Swap by swap: an antibody Fv against a (2Fe-2S) ferredoxin domain-containing protein

The target is a (2Fe-2S) ferredoxin domain-containing protein from Acidobacteriota, and the binder is an antibody Fv with a heavy and a light chain.

Target: MSKLRKLSAHVLVCNHITCLRRGGKASAKTLKRALKDRDLSAQVLVTKVKCLDQCGRGPVMVVYPDGVWYGGVDEETARAIVREHLEEGHAVEKRVLHDMRDGEKK

Starting antibody: VH: EVQLVQSGAEVKKPGESLKISCKGSGYDFSYTSLGWVRQMPGKGLEWMGIINFRNSVTRYSPSFQGQVTISADKSISTAYLQWSSLKASDTAMYYCARLGPLIKAYAFWGQGTLVTVSS VL: DIVMTQSPDSLAVSLGERATINCKSSQSVYNSNIGRNLLAWYQQKPGQPPKLLIYWASTRKSGVPDRFSGSGSGTDFTLTISSLQAEDVAVYYCQQNNELPATFGQGTKVEIK

In silico complex, binder last:
Amino acid sequence: MSKLRKLSAHVLVCNHITCLRRGGKASAKTLKRALKDRDLSAQVLVTKVKCLDQCGRGPVMVVYPDGVWYGGVDEETARAIVREHLEEGHAVEKRVLHDMRDGEKK
Amino acid sequence: EVQLVQSGAEVKKPGESLKISCKGSGYDFSYTSLGWVRQMPGKGLEWMGIINFRNSVTRYSPSFQGQVTISADKSISTAYLQWSSLKASDTAMYYCARLGPLIKAYAFWGQGTLVTVSS
Amino acid sequence: DIVMTQSPDSLAVSLGERATINCKSSQSVYNSNIGRNLLAWYQQKPGQPPKLLIYWASTRKSGVPDRFSGSGSGTDFTLTISSLQAEDVAVYYCQQNNELPATFGQGTKVEIK
């Protein structure tokens, strides 16, 4: 089976220098480690992108298909994204910058 | 803390209507699905149905189709289970549970609502 | 509908000993789009709602003790408690979520011998 067929979520990780200066590399590594530890790596793709245009609020990560944007993502927050958002299915509200699904409510 | 908080216990007579609720607390549950599970006194768990809050689509177990109505108000993260005419055989504990969309299992459960229907 | 059959209906096990619960589905619960068996195990203690222990047949939910493990594939599944503790006295249910209705097994009561 191709990896795309099994994907249930896609996490975009900002790799802009501003986010990296705020510890984004450690947060991304912790995110990938947490996915592996819970056997979620086949269902969740992590992609590093150059910039998500929110660097002042970095480190930034976005979880699709939900369209939830996170800022201030330290290692603890990265672990919470895996446990709460990906395993348990609810956003880590403390760190949400924007939820693209909010437009669907209106 | 993420919780599902259900409405309180009900004592009803046959033929009466009833609507019980399940509200997401601590976080916004409006973008996922909530299921309802019946447990008759001393019996096992029975899956009744599920509602997708995003699009309001409901699916029922054949055993419960036409017997109950599942609905939701996503603006307040609340699902409902409703009877138009209760029967004594509806006496049971009713749980709501949230389906984890990735794991495809119910990681969060309400505390239950005891419904007692007796003449 | 997929029928889920557990065995035994009840089980008495001494503290520290192994408890084994079987669950059989009337058809495969393997989901090719996810690449997983959509089989979950729940624990229900007296007076409490069910608690998720295992999802995808063998993946332990975060916070669940290591003594709980799930195994099996297709139609035959097992929940194992490697060293029974007093707090493990409960009824255990398997559930499939591959097809609606998302059916439960009838439950297995685990007691201390």
């Amino acid at each position: 089976m191709s990896k795309l067929r099994k994907l249930s979520a896609h996490v975009l990780v900002c790799n802009h220098i501003t986010c990296l200066r705020r510890g984004g590399k450690a947060s991304a590594k912790t995110l990938k480690r947490a996915l592996k530890d819970r056997d979620l790596s086949a269902q969740v793709l992590v992609t590093k992108v150059k910039c998500l245009d929110q660097c002042g609020r970095g480190p930034v990560m976005v979880v699709y298909p939900d369209g939830v944007w996170y800022g201030g993502v330290d290692e603890e927050t990265a672990r919470a994204i895996v446990r709460e958002h990906l395993e348990e299915g609810h956003a880590v509200e403390k760190r949400v910058l924007h939820d693209m699904r909010d437009g669907e409510k209106k | 803390e993420v919780q599902l908080v259900q409405s309180g216990a009900e004592v009803k007579k046959p033929g009466e209507s009833l609507k019980i609720s399940c509200k997401g607390s601590g976080y916004d549950f409006s973008y996922t699905s909530l299921g309802w599970v019946r447990q008759m006194p001393g019996k096992g768990l029975e899956w009744m149905g599920i509602i997708n809050f995003r699009n309001s689509v409901t699916r029922y177990s054949p055993s419960f189709q036409g017997q109950v109505t599942i609905s939701a108000d996503k603006s307040i993260s609340t699902a409902y289970l409703q009877w138009s005419s209760l029967k004594a055989s509806d006496t049971a504990m009713y749980y709501c549970a949230r389906l984890g969309p990735l794991i495809k299992a119910y990681a969060f459960w309400g505390q239950g609502t005891l419904v007692t229907v007796s003449s | 509908d997929i029928v889920m059959t557990q065995s035994p209906d009840s089980l008495a096990v001494s503290l520290g000993e192994r408890a084994t619960i079987n669950c059989k589905s009337s058809q495969s619960v393997y989901n090719s789009n996810i690449g997983r068996n959509l089989l979950a195990w729940y624990q229900q203690k007296p007076g409490q709602p069910p608690k998720l222990l295992i999802y995808w047949a063998s993946t332990r939910k975060s916070g669940v003790p290591d003594r709980f493990s799930g195994s099996g594939s297709g139609t035959d599944f097992t929940l194992t408690i490697s060293s029974l503790q007093a707090e493990d006295v409960a009824v255990y249910y398997c559930q499939q979520n591959n097809e609606l209705p998302a059916t439960f097994g009838q439950g297995t009561k685990v007691e201390i011998k």

Every structure here is a computed model, and every outcome is a predicted change in binding, not something measured at the bench. Residues are numbered straight along each chain as shown, not by an antibody numbering scheme.

The first design makes one swap on the starting antibody, light Arg36→Asn, in the first light-chain CDR loop. The arginine's side chain hydrogen-bonds to target Gln43 and to the backbone of target Asp39, and it also forms a salt bridge with Asp39. What Arg36→Asn does to predicted binding is leave it about as it is, so the starting antibody stays the incumbent. In the model, asparagine keeps only a marginal contact with Gln43, and heavy Tyr27 loses its contact with target Ala91. Asparagine is shorter and uncharged, so losing the salt bridge is no surprise. The likely reading is that this salt bridge, exposed as such pairs often are, adds little net binding.

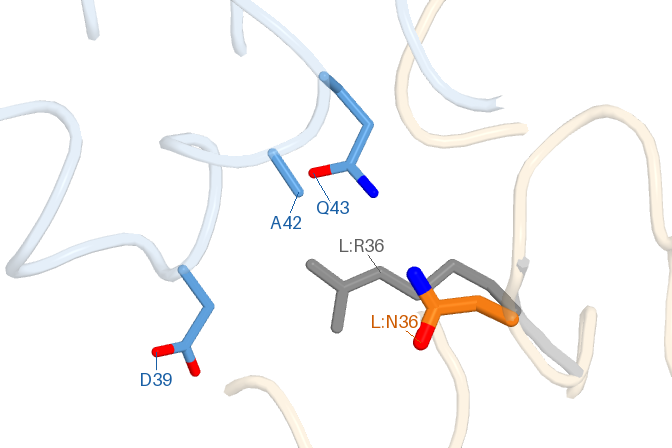
Light Arg36→Asn, with the old side chain in gray, the new one in orange and target residues Asp39, Ala42 and Gln43 in blue. The close-ups each come from a single predicted structure, whose polar contacts are dashed; the text goes by what most predictions agree on, which may be fewer bonds.

Next comes light Ser62→Asp, in the second light-chain CDR loop. Ser62 hydrogen-bonds to target Glu87 twice over, once through its own backbone and once through its side chain. Bottom line on Ser62→Asp: poorer predicted binding, and the incumbent stays. The model doesn't place the aspartate reliably, so its contacts can't be read. A plausible reason is charge, since the swap puts a negative side chain where serine was hydrogen-bonding to a negative glutamate.

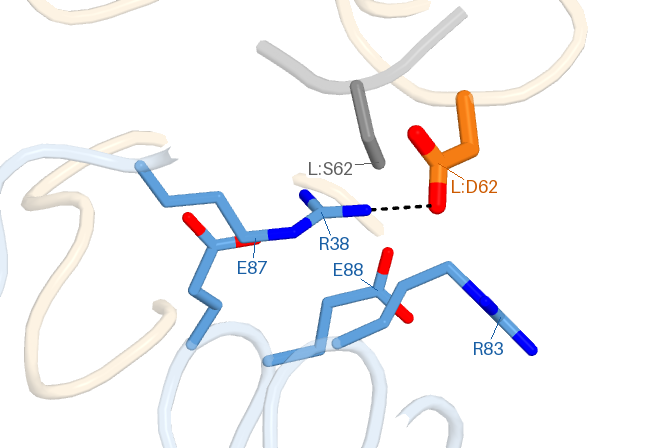
Light Ser62→Asp, shown with target residues Arg38, Arg83, Glu87 and Glu88.

The same position is then tried with the opposite charge, light Ser62→Arg, again on the starting antibody. What is at stake is the same pair of hydrogen bonds to Glu87. Ser62→Arg in the binder: likely a much poorer binder than the incumbent, a large predicted drop. This side chain isn't placed reliably either. A positive charge might be expected to suit Glu87, but arginine is far bulkier than serine, and the target also has Arg38 and Arg83 close by. Size, like-charge repulsion or both could explain the drop, and the model can't separate them.

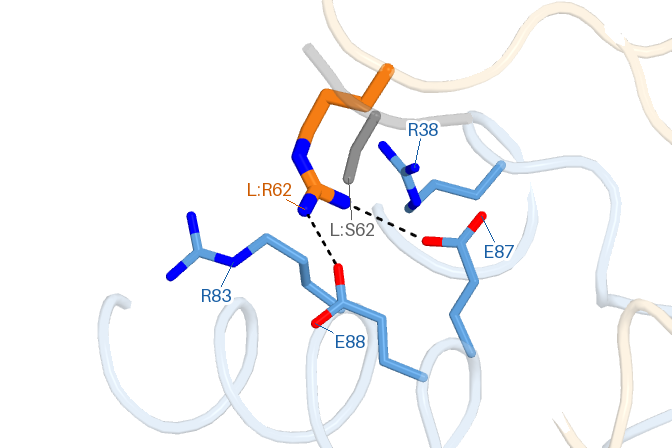
Light Ser62→Arg, shown with target residues Arg38, Arg83, Glu87 and Glu88.

The next design carries a pair of heavy-chain swaps, Asn52→Asp/Leu102→Ile. Asn52, in the second CDR loop, has no steady contact with the target. Leu102, in the third, rests against target Ser8. Carrying Asn52→Asp/Leu102→Ile, the binder is expected to attach to the target more firmly, and this version becomes the incumbent. Asp52 still has no steady contact. Ile102 now reaches target Gln43 and Leu86 as well as Ser8. Around them, heavy Ala107 gains contact with target Glu88 while heavy Phe108 loses Glu88 and His90, and on the light chain Tyr55 and Thr59 pick up contacts with target Arg38. The wider nonpolar contact of Ile102, Leu86 included, is a reasonable explanation, but the swaps were made together and neither can be given the credit alone.

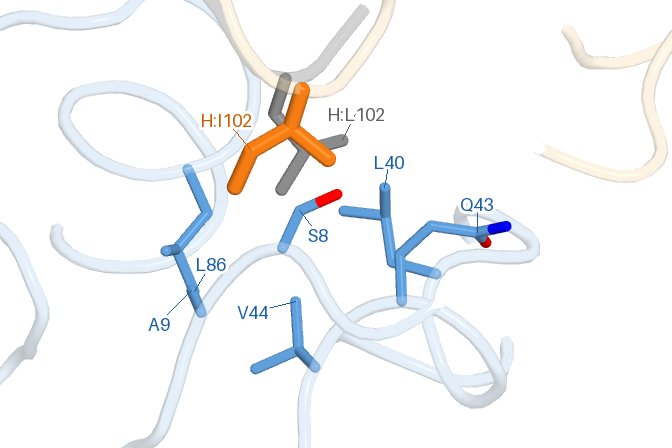
Heavy Leu102→Ile, shown with target residues Ser8, Ala9, Leu40, Gln43, Val44 and Leu86.

Heavy Gly100→Ala follows, in the third heavy-chain CDR loop. The glycine has no side chain and only grazes target Glu87 and Glu88. What Gly100→Ala does to predicted binding is strengthen it, and the alanine is carried forward. Ala100 now sits against Glu88. Phe108 regains its contacts with Glu88 and His90, and heavy Pro101 regains target Gly89, while Ala107 lets go of Glu88 and light Thr59 of Arg38. The added methyl group gives the loop a little more surface to bury, and alanine is also less flexible than glycine. Either could contribute.

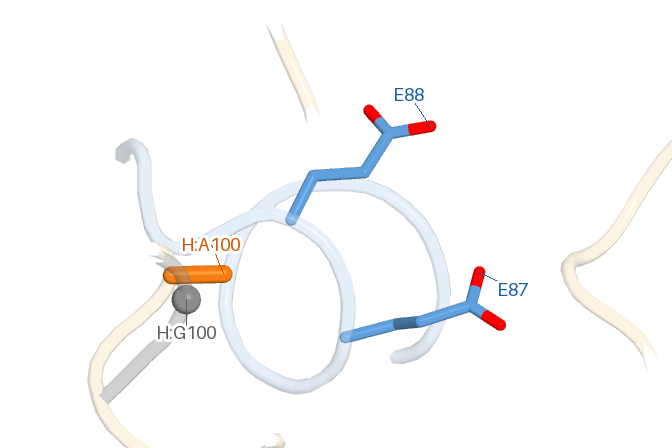
Heavy Gly100→Ala, shown with target residues Glu87 and Glu88.

Heavy Val57→Asp moves back to the second heavy-chain CDR loop, where Val57 has no steady contact with the target. Bottom line on Val57→Asp: predicted binding essentially unaffected, and the incumbent stays. Asp57 has no steady contact either. The one change in the model is away from the swap, where light Asn33 gains a hydrogen bond to target Arg5. With nothing touching before or after, a flat result is what one would expect.

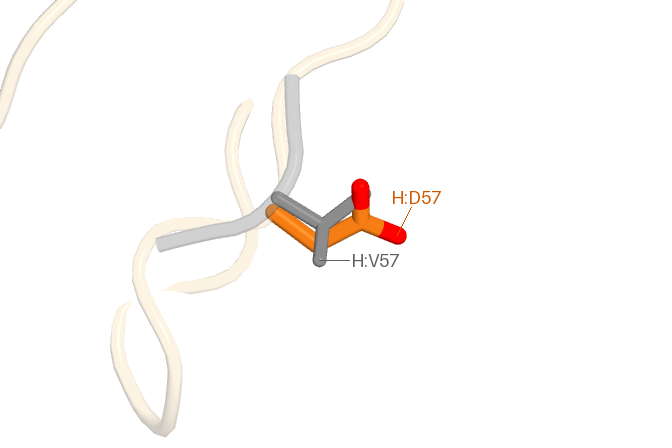
Heavy Val57→Asp, with no target residue close enough to be drawn.

Light Lys61→Leu tests a charged residue in the second light-chain CDR loop. Lys61 lies against target Glu87 and Glu88 and forms salt bridges with both. Lys61→Leu in the binder: likely a poorer binder than the incumbent, which stays. Leucine keeps some contact with Glu87 but loses Glu88 and can't form a salt bridge. Heavy Tyr31 and light Ser62 each gain a hydrogen bond, to the backbone of target Asp102 and to Arg38, and this doesn't appear to compensate. The likely reason is simple: an acidic patch favors a positive side chain over a greasy one.

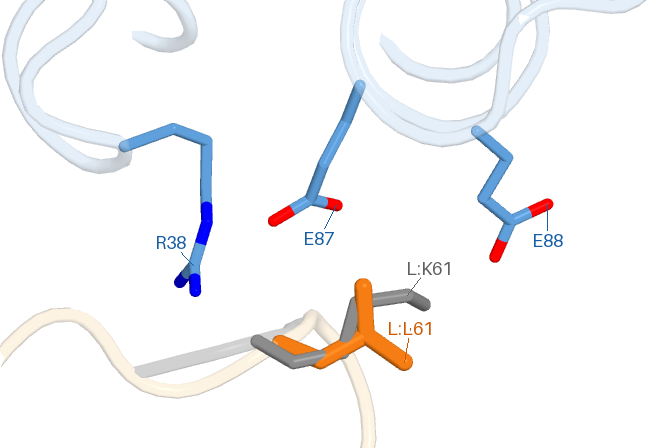
Light Lys61→Leu, shown with target residues Arg38, Glu87 and Glu88.

The next design joins a swap on each chain, heavy Gly26→Ile/light Ser62→Asp. Gly26, in the first heavy-chain CDR loop, only grazes target Glu93. Ser62 in the current incumbent touches target Arg38 and Arg83 and keeps its backbone and side-chain hydrogen bonds to Glu87. Carrying Gly26→Ile/Ser62→Asp, the binder is predicted to attach to the target less firmly, and the incumbent stays. This time the aspartate is placed clearly, with salt bridges to Arg38 and Arg83 and the backbone hydrogen bond to Glu87 intact, but the side-chain hydrogen bond to Glu87 is gone. Ile26 still only grazes Glu93, and heavy Tyr27 and Arg98 lose their contacts with His90 and Gly89. The new salt bridges evidently don't pay for the losses, though the pairing leaves open how much each swap costs.

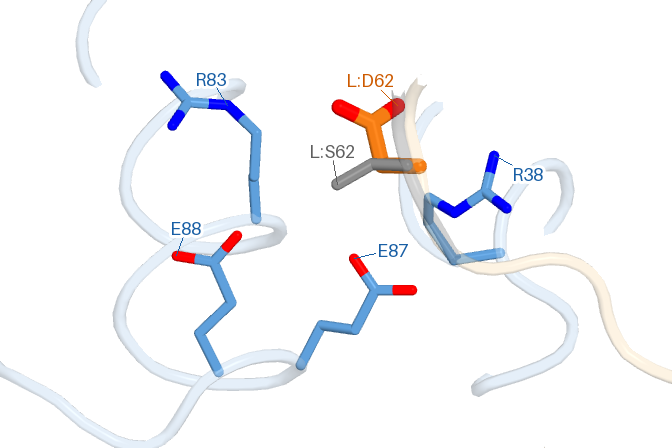
Light Ser62→Asp, shown with target residues Arg38, Arg83, Glu87 and Glu88.

Light Arg36→Pro returns to the arginine that bonds with Asp39 and Gln43, now on the improved incumbent. What Arg36→Pro does to predicted binding is leave it roughly unchanged, so the arginine stays. Proline keeps only a slight touch on Gln43, and heavy Tyr27 gains contact with Ala91. As with asparagine, the visible loss of a salt bridge and hydrogen bonds comes with no clear predicted cost, which again suggests that they contribute little on balance.

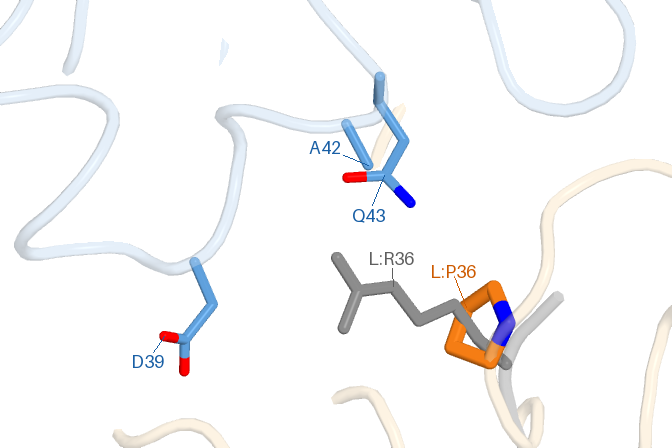
Light Arg36→Pro, shown with target residues Asp39, Ala42 and Gln43.

Light Ile34→Gln is in the same loop. Ile34 hydrogen-bonds to target Gln43 through its backbone, not its side chain. Bottom line on Ile34→Gln: predicted binding about the same, with no change of incumbent. The backbone hydrogen bond remains, and the only contact lost is that of heavy Pro101 with Gly89. Since the bond doesn't depend on the side chain, a polar replacement probably has little to disturb.

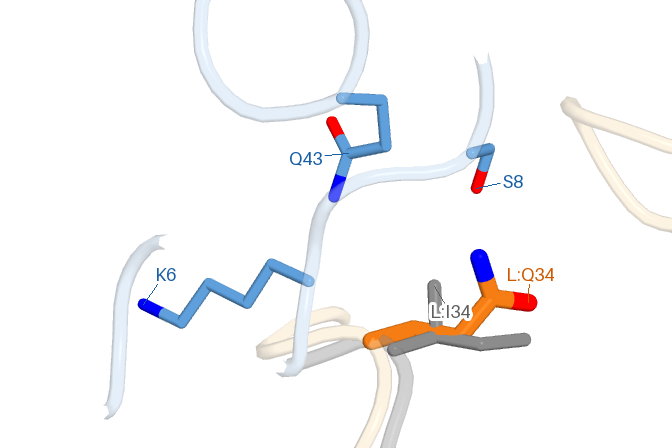
Light Ile34→Gln, shown with target residues Lys6, Ser8 and Gln43.

Heavy Tyr31→Asp/light Arg60→Met changes both chains. Tyr31, in the first heavy-chain CDR loop, lies across target Arg101 and Lys105. Arg60, in the second light-chain CDR loop, only grazes Glu87. Tyr31→Asp/Arg60→Met in the binder: likely a poorer binder than the incumbent, which stays. Asp31 does form a salt bridge with Arg101, but it loses Lys105, and Met60 grazes Glu87 much as arginine did. Pro101 also loses Gly89, while Tyr27 gains Ala91. The likelier cause is the loss of tyrosine's broad aromatic surface, but the swaps weren't separated.

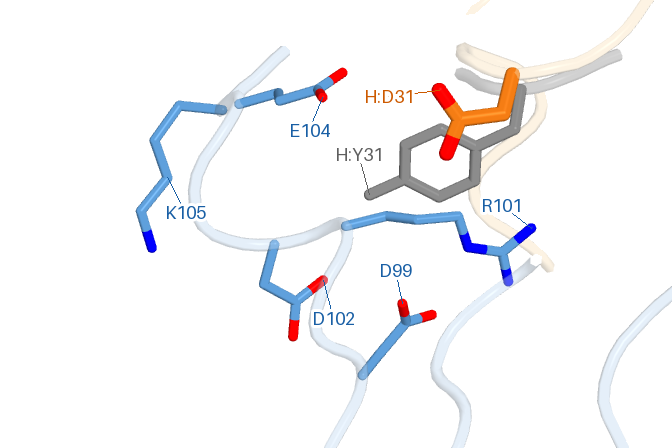
Heavy Tyr31→Asp, shown with target residues Asp99, Arg101, Asp102, Glu104 and Lys105.

Light Ile34→Gly goes further at position 34 by removing the side chain altogether. Again, the contact in question is the backbone hydrogen bond to Gln43. Carrying Ile34→Gly, the binder is expected to attach to the target with about equal firmness, and the isoleucine stays. The hydrogen bond is still there. That fits the glutamine result: the side chain here seems to matter little.

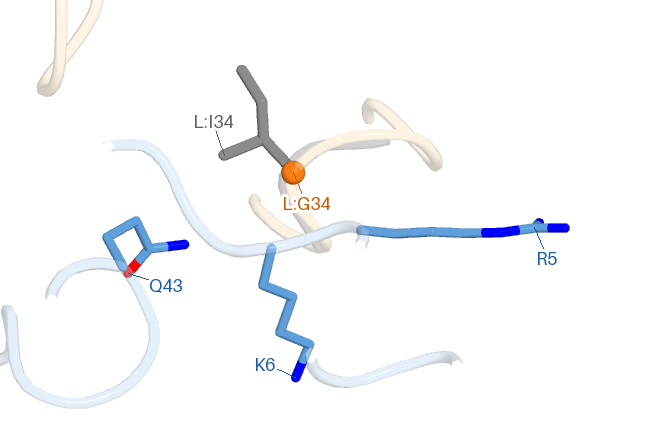
Light Ile34→Gly, shown with target residues Arg5, Lys6 and Gln43.

Heavy Ala107→Leu is in the third heavy-chain CDR loop. In the incumbent, Ala107 has no steady contact with the target. What Ala107→Leu does to predicted binding is strengthen it, and the leucine joins the incumbent. Leu107 now rests against Glu88, while Ala100 gives up its own contact there. The larger side chain probably buries more surface at this edge of the loop, although one contact gained for one lost doesn't fully explain the gain.

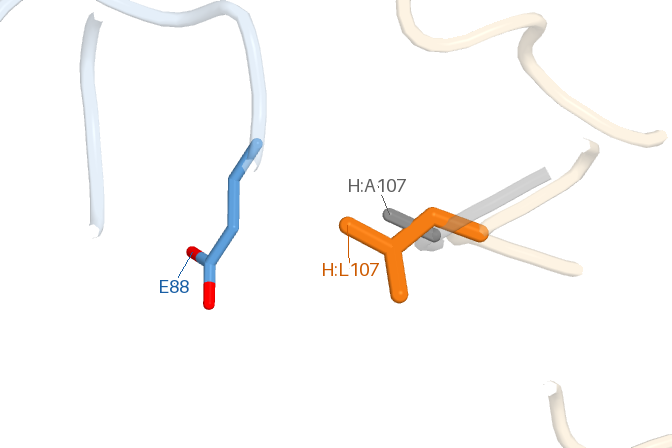
Heavy Ala107→Leu, shown with target residue Glu88.

Light Ile34→Gln is tried again, now with Leu107 in place. The backbone hydrogen bond to Gln43 is once more the contact to watch. Bottom line on Ile34→Gln: predicted binding still about level with the incumbent, which stays. The bond holds, and heavy Tyr31 gains contact with Lys105. The position seems just as tolerant in the new background.

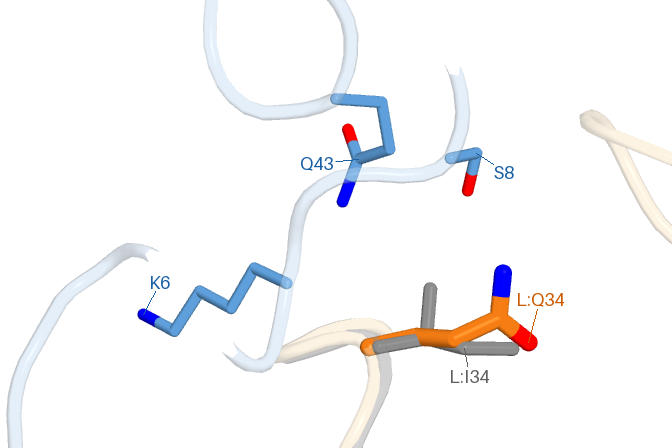
Light Ile34→Gln, shown with target residues Lys6, Ser8 and Gln43.

Light Ser62→Asn puts a neutral, polar side chain at position 62. Ser62 touches Arg83 and holds Glu87 through both backbone and side chain. Ser62→Asn in the binder: likely a poorer binder than the incumbent, which stays. Asn62 turns to Arg38, making a hydrogen bond and close contact there, but both hydrogen bonds to Glu87 disappear. Heavy Arg54 gains a salt bridge with target Glu104, apparently not enough to make up for it. Asparagine carries no charge, so charge alone can't explain why replacements fail here; losing serine's hold on Glu87 is the more consistent reading.

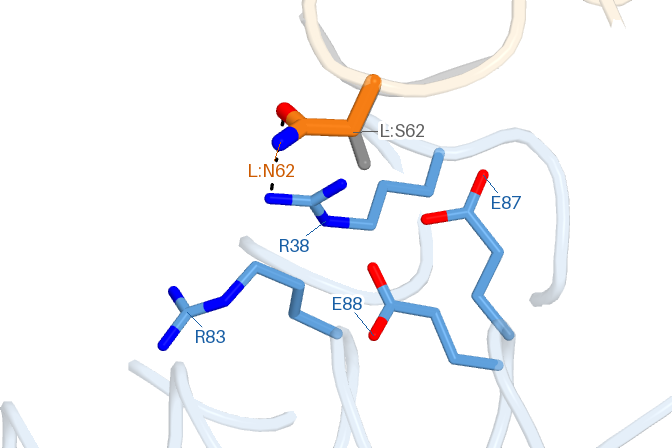
Light Ser62→Asn, shown with target residues Arg38, Arg83, Glu87 and Glu88.

Light Trp56→Ile is in the second light-chain CDR loop. Trp56 covers target Leu40 and Gln43. Carrying Trp56→Ile, the binder is predicted to attach to the target less firmly, and the tryptophan stays. Ile56 touches Asp39 instead, and the hydrogen bonds from light Ile34 and Arg36 to Gln43 vanish too. Isoleucine is smaller and has no aromatic ring, so it probably can't cover the same surface.

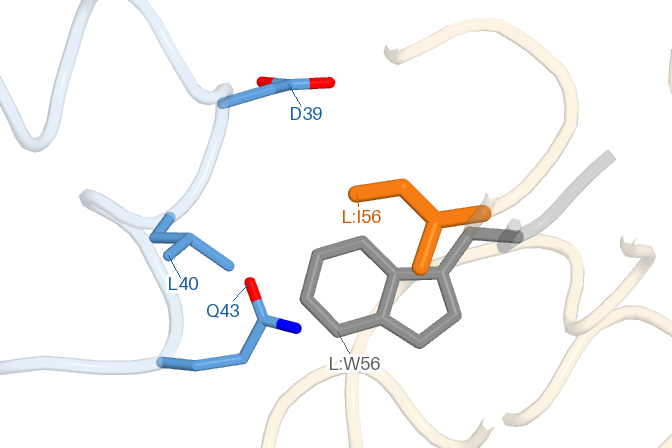
Light Trp56→Ile, shown with target residues Asp39, Leu40 and Gln43.

The best design overall is therefore the incumbent with heavy Asn52→Asp/Leu102→Ile/Gly100→Ala/Ala107→Leu and an unchanged light chain. Its predicted gain over the starting antibody is large.

Final antibody: VH: EVQLVQSGAEVKKPGESLKISCKGSGYDFSYTSLGWVRQMPGKGLEWMGIIDFRNSVTRYSPSFQGQVTISADKSISTAYLQWSSLKASDTAMYYCARLAPIIKAYLFWGQGTLVTVSS VL: DIVMTQSPDSLAVSLGERATINCKSSQSVYNSNIGRNLLAWYQQKPGQPPKLLIYWASTRKSGVPDRFSGSGSGTDFTLTISSLQAEDVAVYYCQQNNELPATFGQGTKVEIK

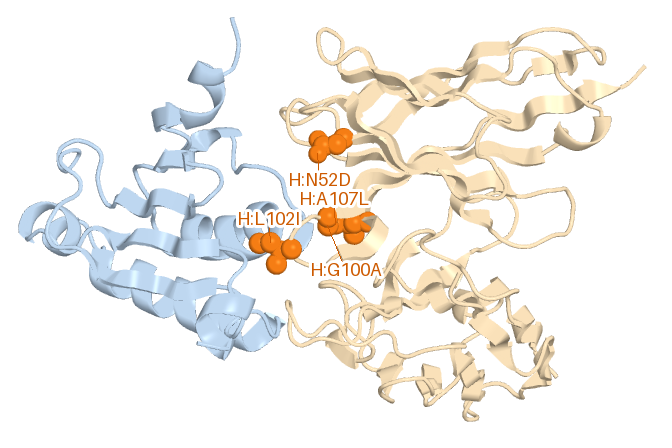
The whole final complex, with the target in pale blue, the binder in pale orange and the side chains that differ from the start as orange spheres.

So what does this target want from a binder? The predictions favor a light chain that grips the Glu87/Glu88 patch. Keep a small serine at light 62, because aspartate, asparagine and especially arginine all look worse there, with the caveat that one of the aspartate tests also carried a heavy-chain swap. Keep a positive side chain at light 61 to pair with the glutamates, and a broad aromatic at light 56 to cover Leu40 and Gln43.

On the heavy chain, the third CDR loop gains from modest nonpolar bulk near Glu88: alanine rather than glycine at 100, and leucine rather than alanine at 107. Isoleucine at 102 looks good against Ser8 and Leu86, but it was only tested together with Asp52. Tyrosine at heavy 31 seems worth keeping beside Arg101, again with some doubt because its replacement came with a second swap.

Light 34 and 36 and heavy 57 tolerate the changes tried, so they are places to adjust other properties rather than to look for affinity. Above all, don't judge a swap by its new salt bridges alone. Aspartate at light 62 and at heavy 31 gains them in the models, yet the designs carrying it are still predicted to bind less well.